The binder covers a largely helical surface of precorrin-2 dehydrogenase from Prevotellaceae, a patch rich in charged and polar side chains that also takes in a short stretch of strand. The binder is a nanobody, with binding loops CDR1, CDR2 and CDR3.

Target sequence: MEYLPISIRISDARILIVGGGKVATHKAQILHRFTDKATVIAKEISDEIKALPFTTIERPFREKDLDGINLLFVVTGDHELNHQIKDLASKRGILTSVCDDPAACDFISPAIYRQDNLTIAVGSDSRDVKRSIRVRNRIQQAIENGELDIE

Starting nanobody: QVQLQESGGGSVQAGGSLKLSCAASGRNLSDYDMGWFRQAPGQDREFVATIYWSGVTQYADSVKGRFTISRDNAKNTGYLQMNSLKPEDTAVYYCAANRNGDLTDEDDVVYWGQGTQVTVSS

Predicted structure:
Amino acid sequence: MEYLPISIRISDARILIVGGGKVATHKAQILHRFTDKATVIAKEISDEIKALPFTTIERPFREKDLDGINLLFVVTGDHELNHQIKDLASKRGILTSVCDDPAACDFISPAIYRQDNLTIAVGSDSRDVKRSIRVRNRIQQAIENGELDIE
Amino acid sequence: QVQLQESGGGSVQAGGSLKLSCAASGRNLSDYDMGWFRQAPGQDREFVATIYWSGVTQYADSVKGRFTISRDNAKNTGYLQMNSLKPEDTAVYYCAANRNGDLTDEDDVVYWGQGTQVTVSS
Repeated sequence: MEYLPISIRISDARILIVGGGKVATHKAQILHRFTDKATVIAKEISDEIKALPFTTIERPFREKDLDGINLLFVVTGDHELNHQIKDLASKRGILTSVCDDPAACDFISPAIYRQDNLTIAVGSDSRDVKRSIRVRNRIQQAIENGELDIE
Repeated sequence: QVQLQESGGGSVQAGGSLKLSCAASGRNLSDYDMGWFRQAPGQDREFVATIYWSGVTQYADSVKGRFTISRDNAKNTGYLQMNSLKPEDTAVYYCAANRNGDLTDEDDVVYWGQGTQVTVSS
């Protein structure tokens, strides 16, 4: 699977997370570094997600929830439901990440270091996520300890 | 250089309380996530608690309701209040920090403290 690194403008985007458990919490915490605007829909939503400034809707997902969505994270614990949601999103051309199926993902998340408006992203095409994290950590340490000048 | 220094460890009887501190130096960490992990002898290091830059907190199930994580950004310091301590809480406690990652996963930790011993006797 080949991936083109790009940055997507999210200032006016409608972002939806479907899922409310541990994986959804992880995605929501990371997203919150970039935006205060997203919607989370699930039967049960963790208290950690509810503490974020996102809109939370505690009920099952409905196809209509995809109306106007630009970016979708499907992170339920139900593999069959995740694929059903992906199929619906594909018909609408919505860029979608599916937590339990890398082959169904339209995009992948790199290991990120962000300082102000500078972003350094380390990707391995989802083939070596631990290596991506280790490299990001080493780059971050080098920058923050003054060993690598980025000014 | 960014450094994390734990303090407040020690020995306590079961049912007692301890408060750990993690003083950061070399960089202001107010927009970092800060957290705590622990490692008992012969065990893997495990997540205990995280306080995100936003003030949101997350706890391991084994400590929820007994431990409270907090921070004082003006002092560049994080805290872990540990109440109702049990012998199974005995471990070396490590302060952890990162800015862009998941501090519930030790692989995402960028800065570690040296560790402070907590011993809970029955």

Every structure and outcome here is computed, and none comes from a binding experiment. Residues are numbered sequentially along each chain, not by an antibody scheme. Each round makes substitutions in the parent, the best nanobody so far, and is judged against it.

## Round 1

What happens when D33Y, Y52V and N98F change all three loops at once?

Prediction: The variant underperforms badly in silico and is dropped. In the parent, Asp33 forms a salt bridge with target Arg33, Tyr52 rests against target Gln29, and Asn98 only grazes the surface. The variant cannot be placed reliably, so its contacts are unknown, though losing the charge pair is a plausible cost.

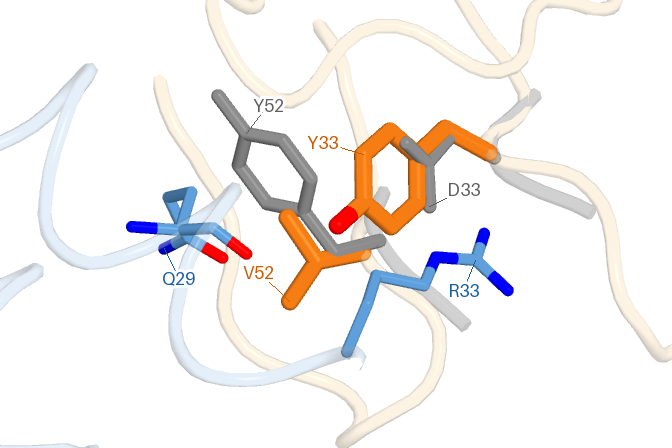
D33Y and Y52V are laid onto the parent's pose near target Gln29 and Arg33, with old side chains gray, new ones orange and target residues blue. Here and below, any dashes link polar atoms that lie close in one sampled model; only those that persist from model to model count as bonds in the text.

## Round 2

How does the nanobody fare with Y52Q, W53Y and D107Q?

Prediction: These are expected to reduce affinity sharply, and the parent stays. Binder Trp53 lies against target His32 and Arg33, Tyr52 meets target Gln29, and Asp107 pairs with target Lys130. No trustworthy pose emerges for the variant. Less aromatic surface, the missing charge, or both could be responsible.

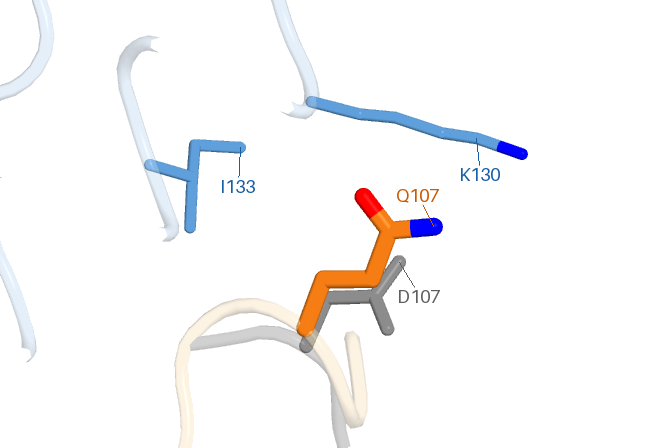
D107Q is shown with target Lys130 and Ile133.

## Round 3

Does lengthening a CDR3 acid through D108E matter?

Prediction: The substitution is predicted to be harmless but no help, and is not kept. Either acid forms a salt bridge with target Arg136. Glutamate's extra methylene group comes with added packing against target Ile133, to no evident benefit.

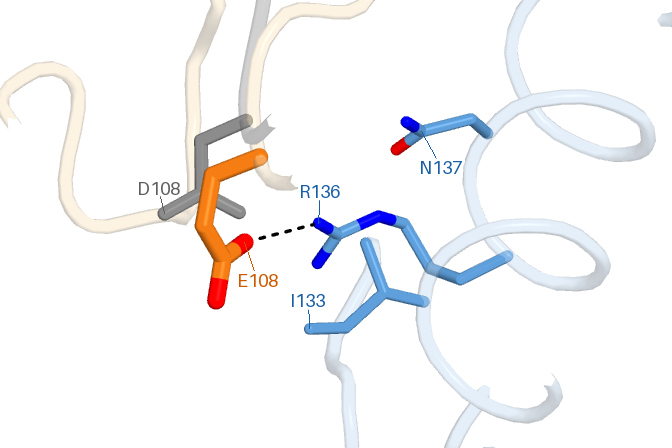
D108E appears beside target Ile133, Arg136 and Asn137.

## Round 4

What follows from R99S, N100D and Y111K, all in CDR3?

Prediction: The set is predicted to be very harmful and is discarded. In the parent, Arg99 and Asn100 hydrogen-bond to the backbone of target Arg114, and Asn100 nestles against target Ile112 and Tyr113. Binder Tyr111 leans on target Gln141 and hydrogen-bonds to target Glu144. The changes may disturb the hold on both strand and helix, but there is no dependable pose to inspect.

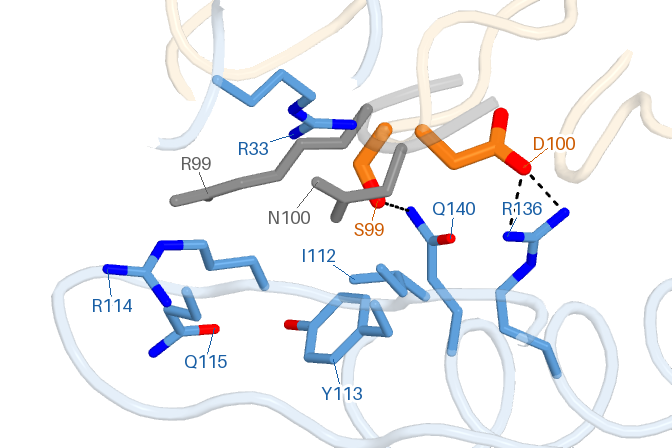
R99S and N100D are drawn with target Arg33, Ile112, Tyr113, Arg114 and Arg136.

## Round 5

What do R99K, D102N and D108Q do in the same loop?

Prediction: The variant outperforms the parent in silico and replaces it. Binder Lys99 keeps the bond to the backbone of target Arg114 and, though still positive, lacks arginine's close approach to the like charge of target Arg33. Binder Asn102 engages target His26 as aspartate does. Binder Gln108 trades the salt bridge with target Arg136 for a hydrogen bond and touches target Ile133. Reduced repulsion may contribute, but no single substitution can be credited.

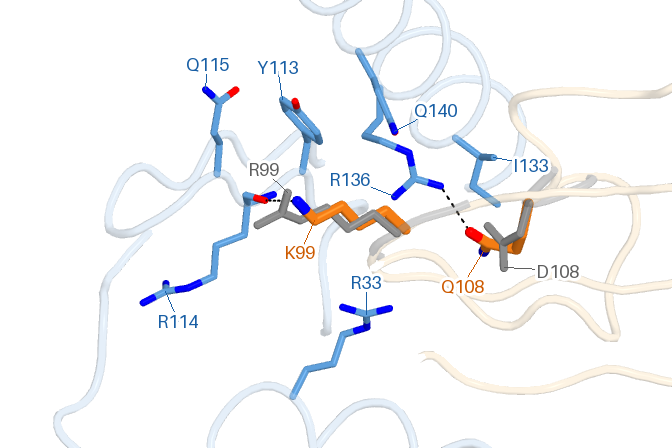
R99K and D108Q are shown among target Arg33, Arg114, Ile133 and Arg136.

## Round 6

Does removing a CDR1 charge with D31N make a difference?

Prediction: Affinity is expected to stay about the same, so the parent remains. Binder residue 31 bonds to target Arg33 through its backbone in both designs, which probably explains the indifference. Binder Tyr32 gains some packing on target Glu144.

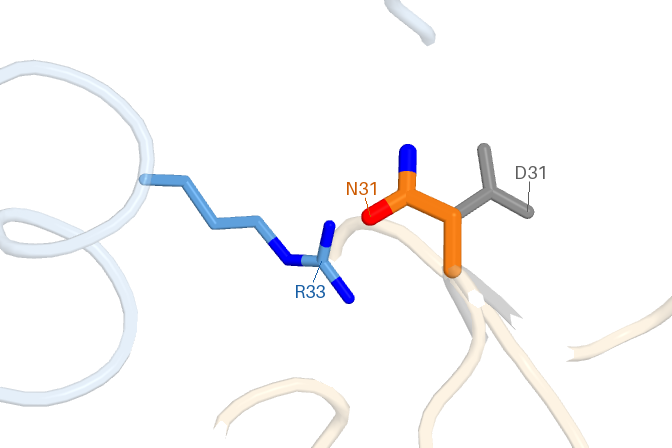
D31N sits next to target Arg33.

## Round 7

What is the combined effect of R27S, Y32W, Y52W and Y111L?

Prediction: This design underperforms in silico and is set aside. Binder Tyr32 and Tyr111 both hydrogen-bond to target Glu144, whereas Trp32 only presses against it and Leu111 makes no lasting contact. Binder Ser27 bonds to that glutamate in place of Arg27's contacts, and binder Val2 now touches it. Trp52, like tyrosine, meets target Gln29. The lost tyrosine bonds are a likely cost.

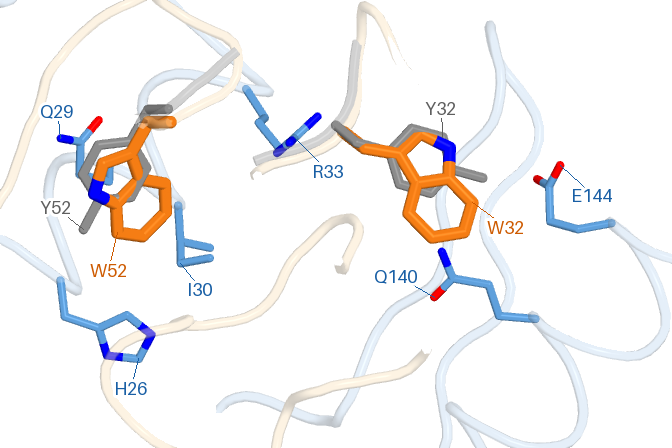
Y32W and Y52W are seen with target His26, Gln29, Arg33 and Glu144.

## Round 8

How does CDR1 respond to D33P?

Prediction: Proline is predicted to be severely harmful, and Asp33 stays. The salt bridge to target Arg33 is no longer possible, and no convincing complex results. Proline also restricts the backbone and removes its amide hydrogen, so the damage could involve loop shape as well as charge.

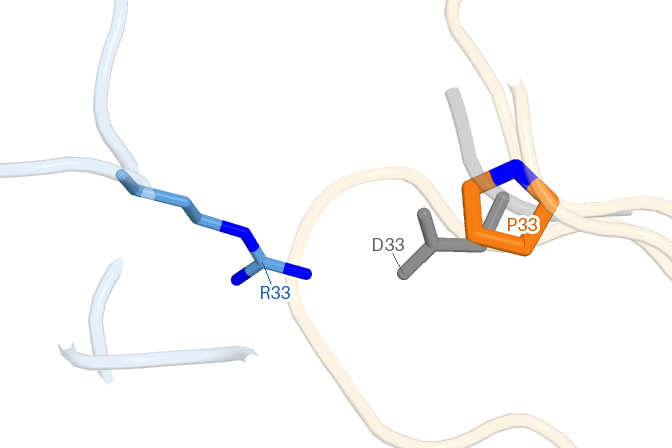
D33P is pictured with target Arg33.

## Round 9

What comes of adding a charge to CDR2 with Q58E?

Prediction: It is expected to enhance affinity and is carried forward. Binder Gln58 rests against target Glu48, while Glu58 hydrogen-bonds to target His26. A carboxylate is a good acceptor for a histidine ring's NH, so the new bond is a reasonable explanation.

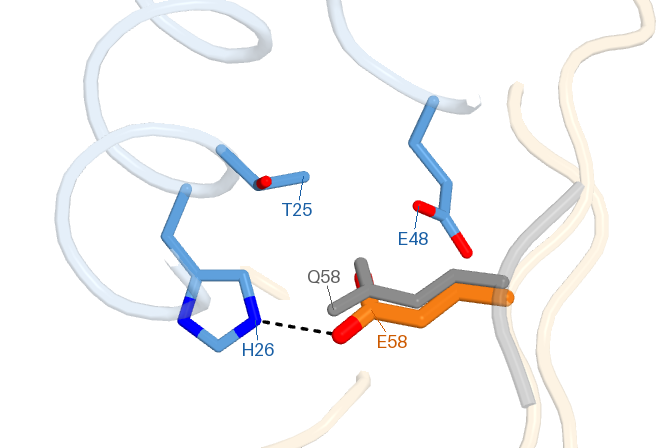
Q58E is shown near target Thr25, His26 and Glu48.

## Round 10

What does Y111L do on its own?

Prediction: It is expected to reduce affinity, and the parent keeps Tyr111. Leucine loses the ring's packing on target Gln141 and has no hydroxyl to offer target Glu144. Binder Gln1 and Val2 also let go of target Asn145, although binder Glu58 gains contact with target Glu48. The tyrosine may therefore help seat the nanobody's N-terminus, and its loss probably contributes to the result of round 7.

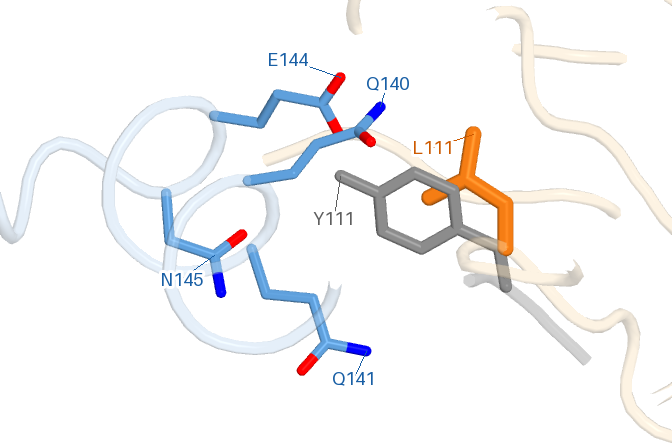
Y111L appears with target Gln140, Gln141, Glu144 and Asn145.

## Round 11

Where do L29F, G55D, L103I and Q108E, spread over the three loops, take the design?

Prediction: Together they are predicted to be helpful, and all four enter the parent. Binder Glu108 turns the hydrogen bond with target Arg136 into a salt bridge while still touching target Ile133. The other three positions have no stable target contact before or after. Elsewhere, binder Val2 and Glu58 settle against target Glu144 and Glu48, respectively. The restored charge pair may help, but so may indirect effects on loop shape.

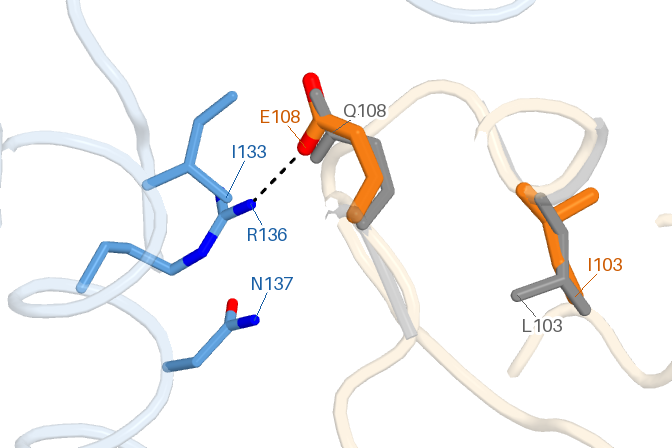
Q108E and L103I are drawn with target Ile133, Arg136 and Asn137.

## Round 12

How do N102P, V110E and Y111P affect CDR3?

Prediction: A large reduction in affinity is expected, and the variant is rejected. In the parent, Asn102 bonds to target His26, Val110 lies across target Asn137, Gln140 and Gln141, and Tyr111 reaches target Glu144. The variant's position is too uncertain to read contacts from. The prolines may distort the loop, and a charge may fit poorly in valine's place.

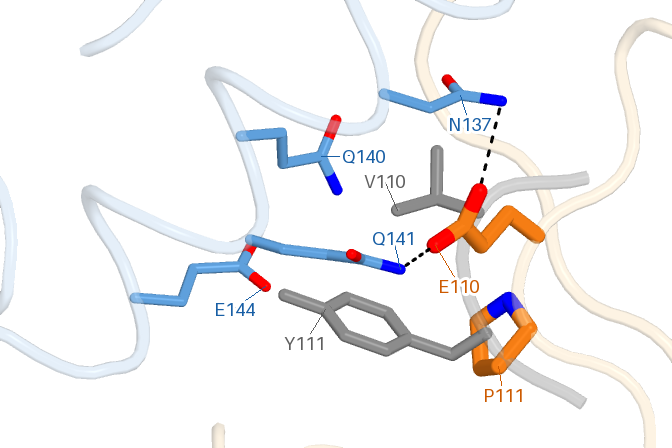
V110E and Y111P are shown along target Asn137, Gln140, Gln141 and Glu144.

## Round 13

What about R27I, V56T and K99Y, one in each loop?

Prediction: The trio underperforms by a wide margin in silico, leaving the parent in place. Binder Ile27 gives up the salt bridge that Arg27 now makes with target Glu144. Binder Thr56 exchanges packing on target Glu48 for a bond to target Gln29, and Tyr99 adds packing on target Arg33, Tyr113 and Arg114. Meanwhile, binder Gln1, Asn100 and Asp107 lose interactions with target Asn145, Tyr113 and Asn137, respectively. The bulky ring may displace its neighbors, and the lost charge pair may also count.

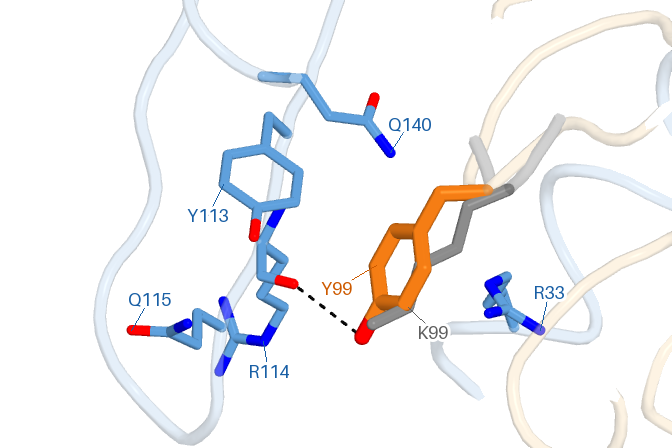
K99Y is seen among target Arg33, Tyr113, Arg114 and Gln140.

## Round 14

How does a variant with Y32D, V56H and K99N compare?

Prediction: The combination is predicted to be harmful and is not adopted. Binder Asp32 lacks tyrosine's bond to target Glu144, and Asn99 bonds to target Gln140 instead of the backbone of target Arg114. Binder His56 engages target Ala51 and Leu52, but it and binder Glu58 no longer lie against target Glu48. The shorter side chains at binder positions 32 and 99 perhaps cannot reach their former partners.

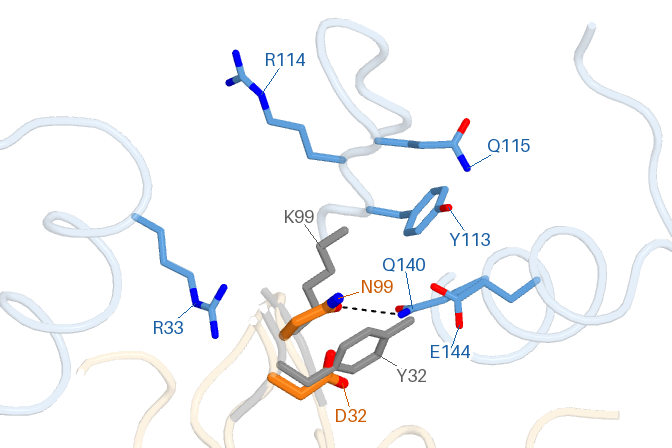
K99N and Y32D appear with target Arg33, Arg114, Gln140 and Glu144.

## Round 15

What results from D31N, N102D and V109T?

Prediction: The variant underperforms in silico, so the parent stands. Binder Asn31 adds a hydrogen bond to target Arg33, and Asp102 keeps the contacts with target His26. Binder Thr109 loses valine's backbone bond to target Asn137. Since D31N alone is neutral in an earlier parent, suspicion falls on the CDR3 pair, though the contacts reveal no cost for N102D.

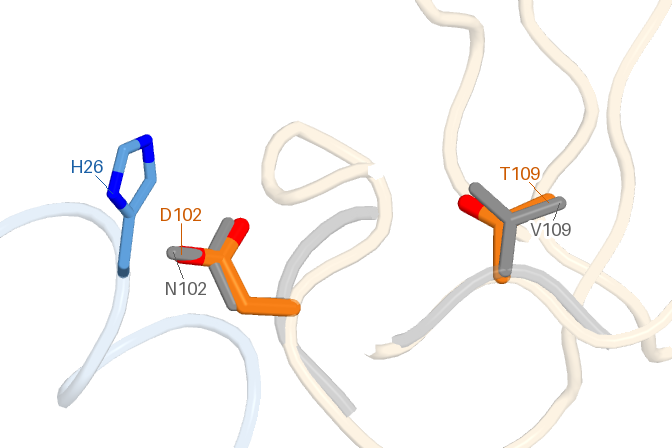
N102D and V109T are shown with target His26.

## What the predictions favor

The best design is that of round 11, which far outperforms the starting nanobody in silico and has a confidently modelled interface. It carries L29F, G55D, Q58E, R99K, D102N, L103I and D108E.

Final nanobody: QVQLQESGGGSVQAGGSLKLSCAASGRNFSDYDMGWFRQAPGQDREFVATIYWSDVTEYADSVKGRFTISRDNAKNTGYLQMNSLKPEDTAVYYCAANKNGNITDEDEVVYWGQGTQVTVSS

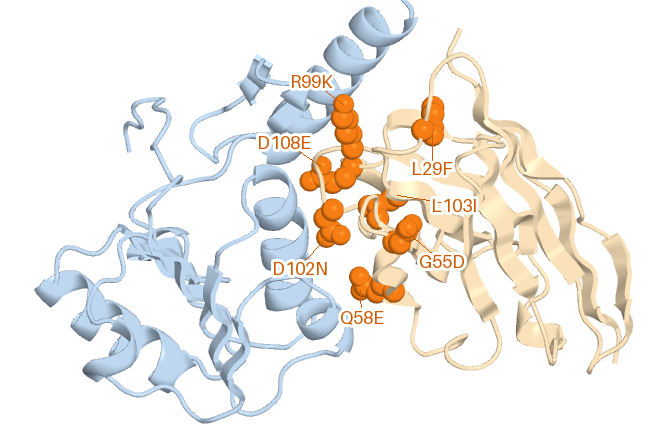
The whole final complex shows the target in pale blue, the binder in pale orange and the side chains that differ from the start as orange spheres.

The predictions favor acids facing the target's basic residues: binder Asp33, Asp61, Asp107 and Glu108 pair with target Arg33, Lys22, Lys130 and Arg136, respectively. Either acid serves at position 108, and glutamine also appears there in an improved design. Binder Glu58, bonded to target His26, is the only gain traced to a single substitution.

Around target Glu144, the favored binder residues are Arg27, Tyr32 and Tyr111, all hydrogen-bond donors, with the clearest evidence for Tyr111. Grouped substitutions give more tentative support to binder Lys99 and Asn100 along the target's strand, Asn102 at target His26, Val109 and Val110 against the helix bearing target Asn137, and aromatic rings at binder positions 52 and 53.

The predictions argue against proline at binder position 33 and leucine at 111. Less directly, they discourage prolines at the CDR3 contact positions tested, tyrosine or short side chains at binder position 99, and new contacts that come at the expense of existing hydrogen bonds and salt bridges.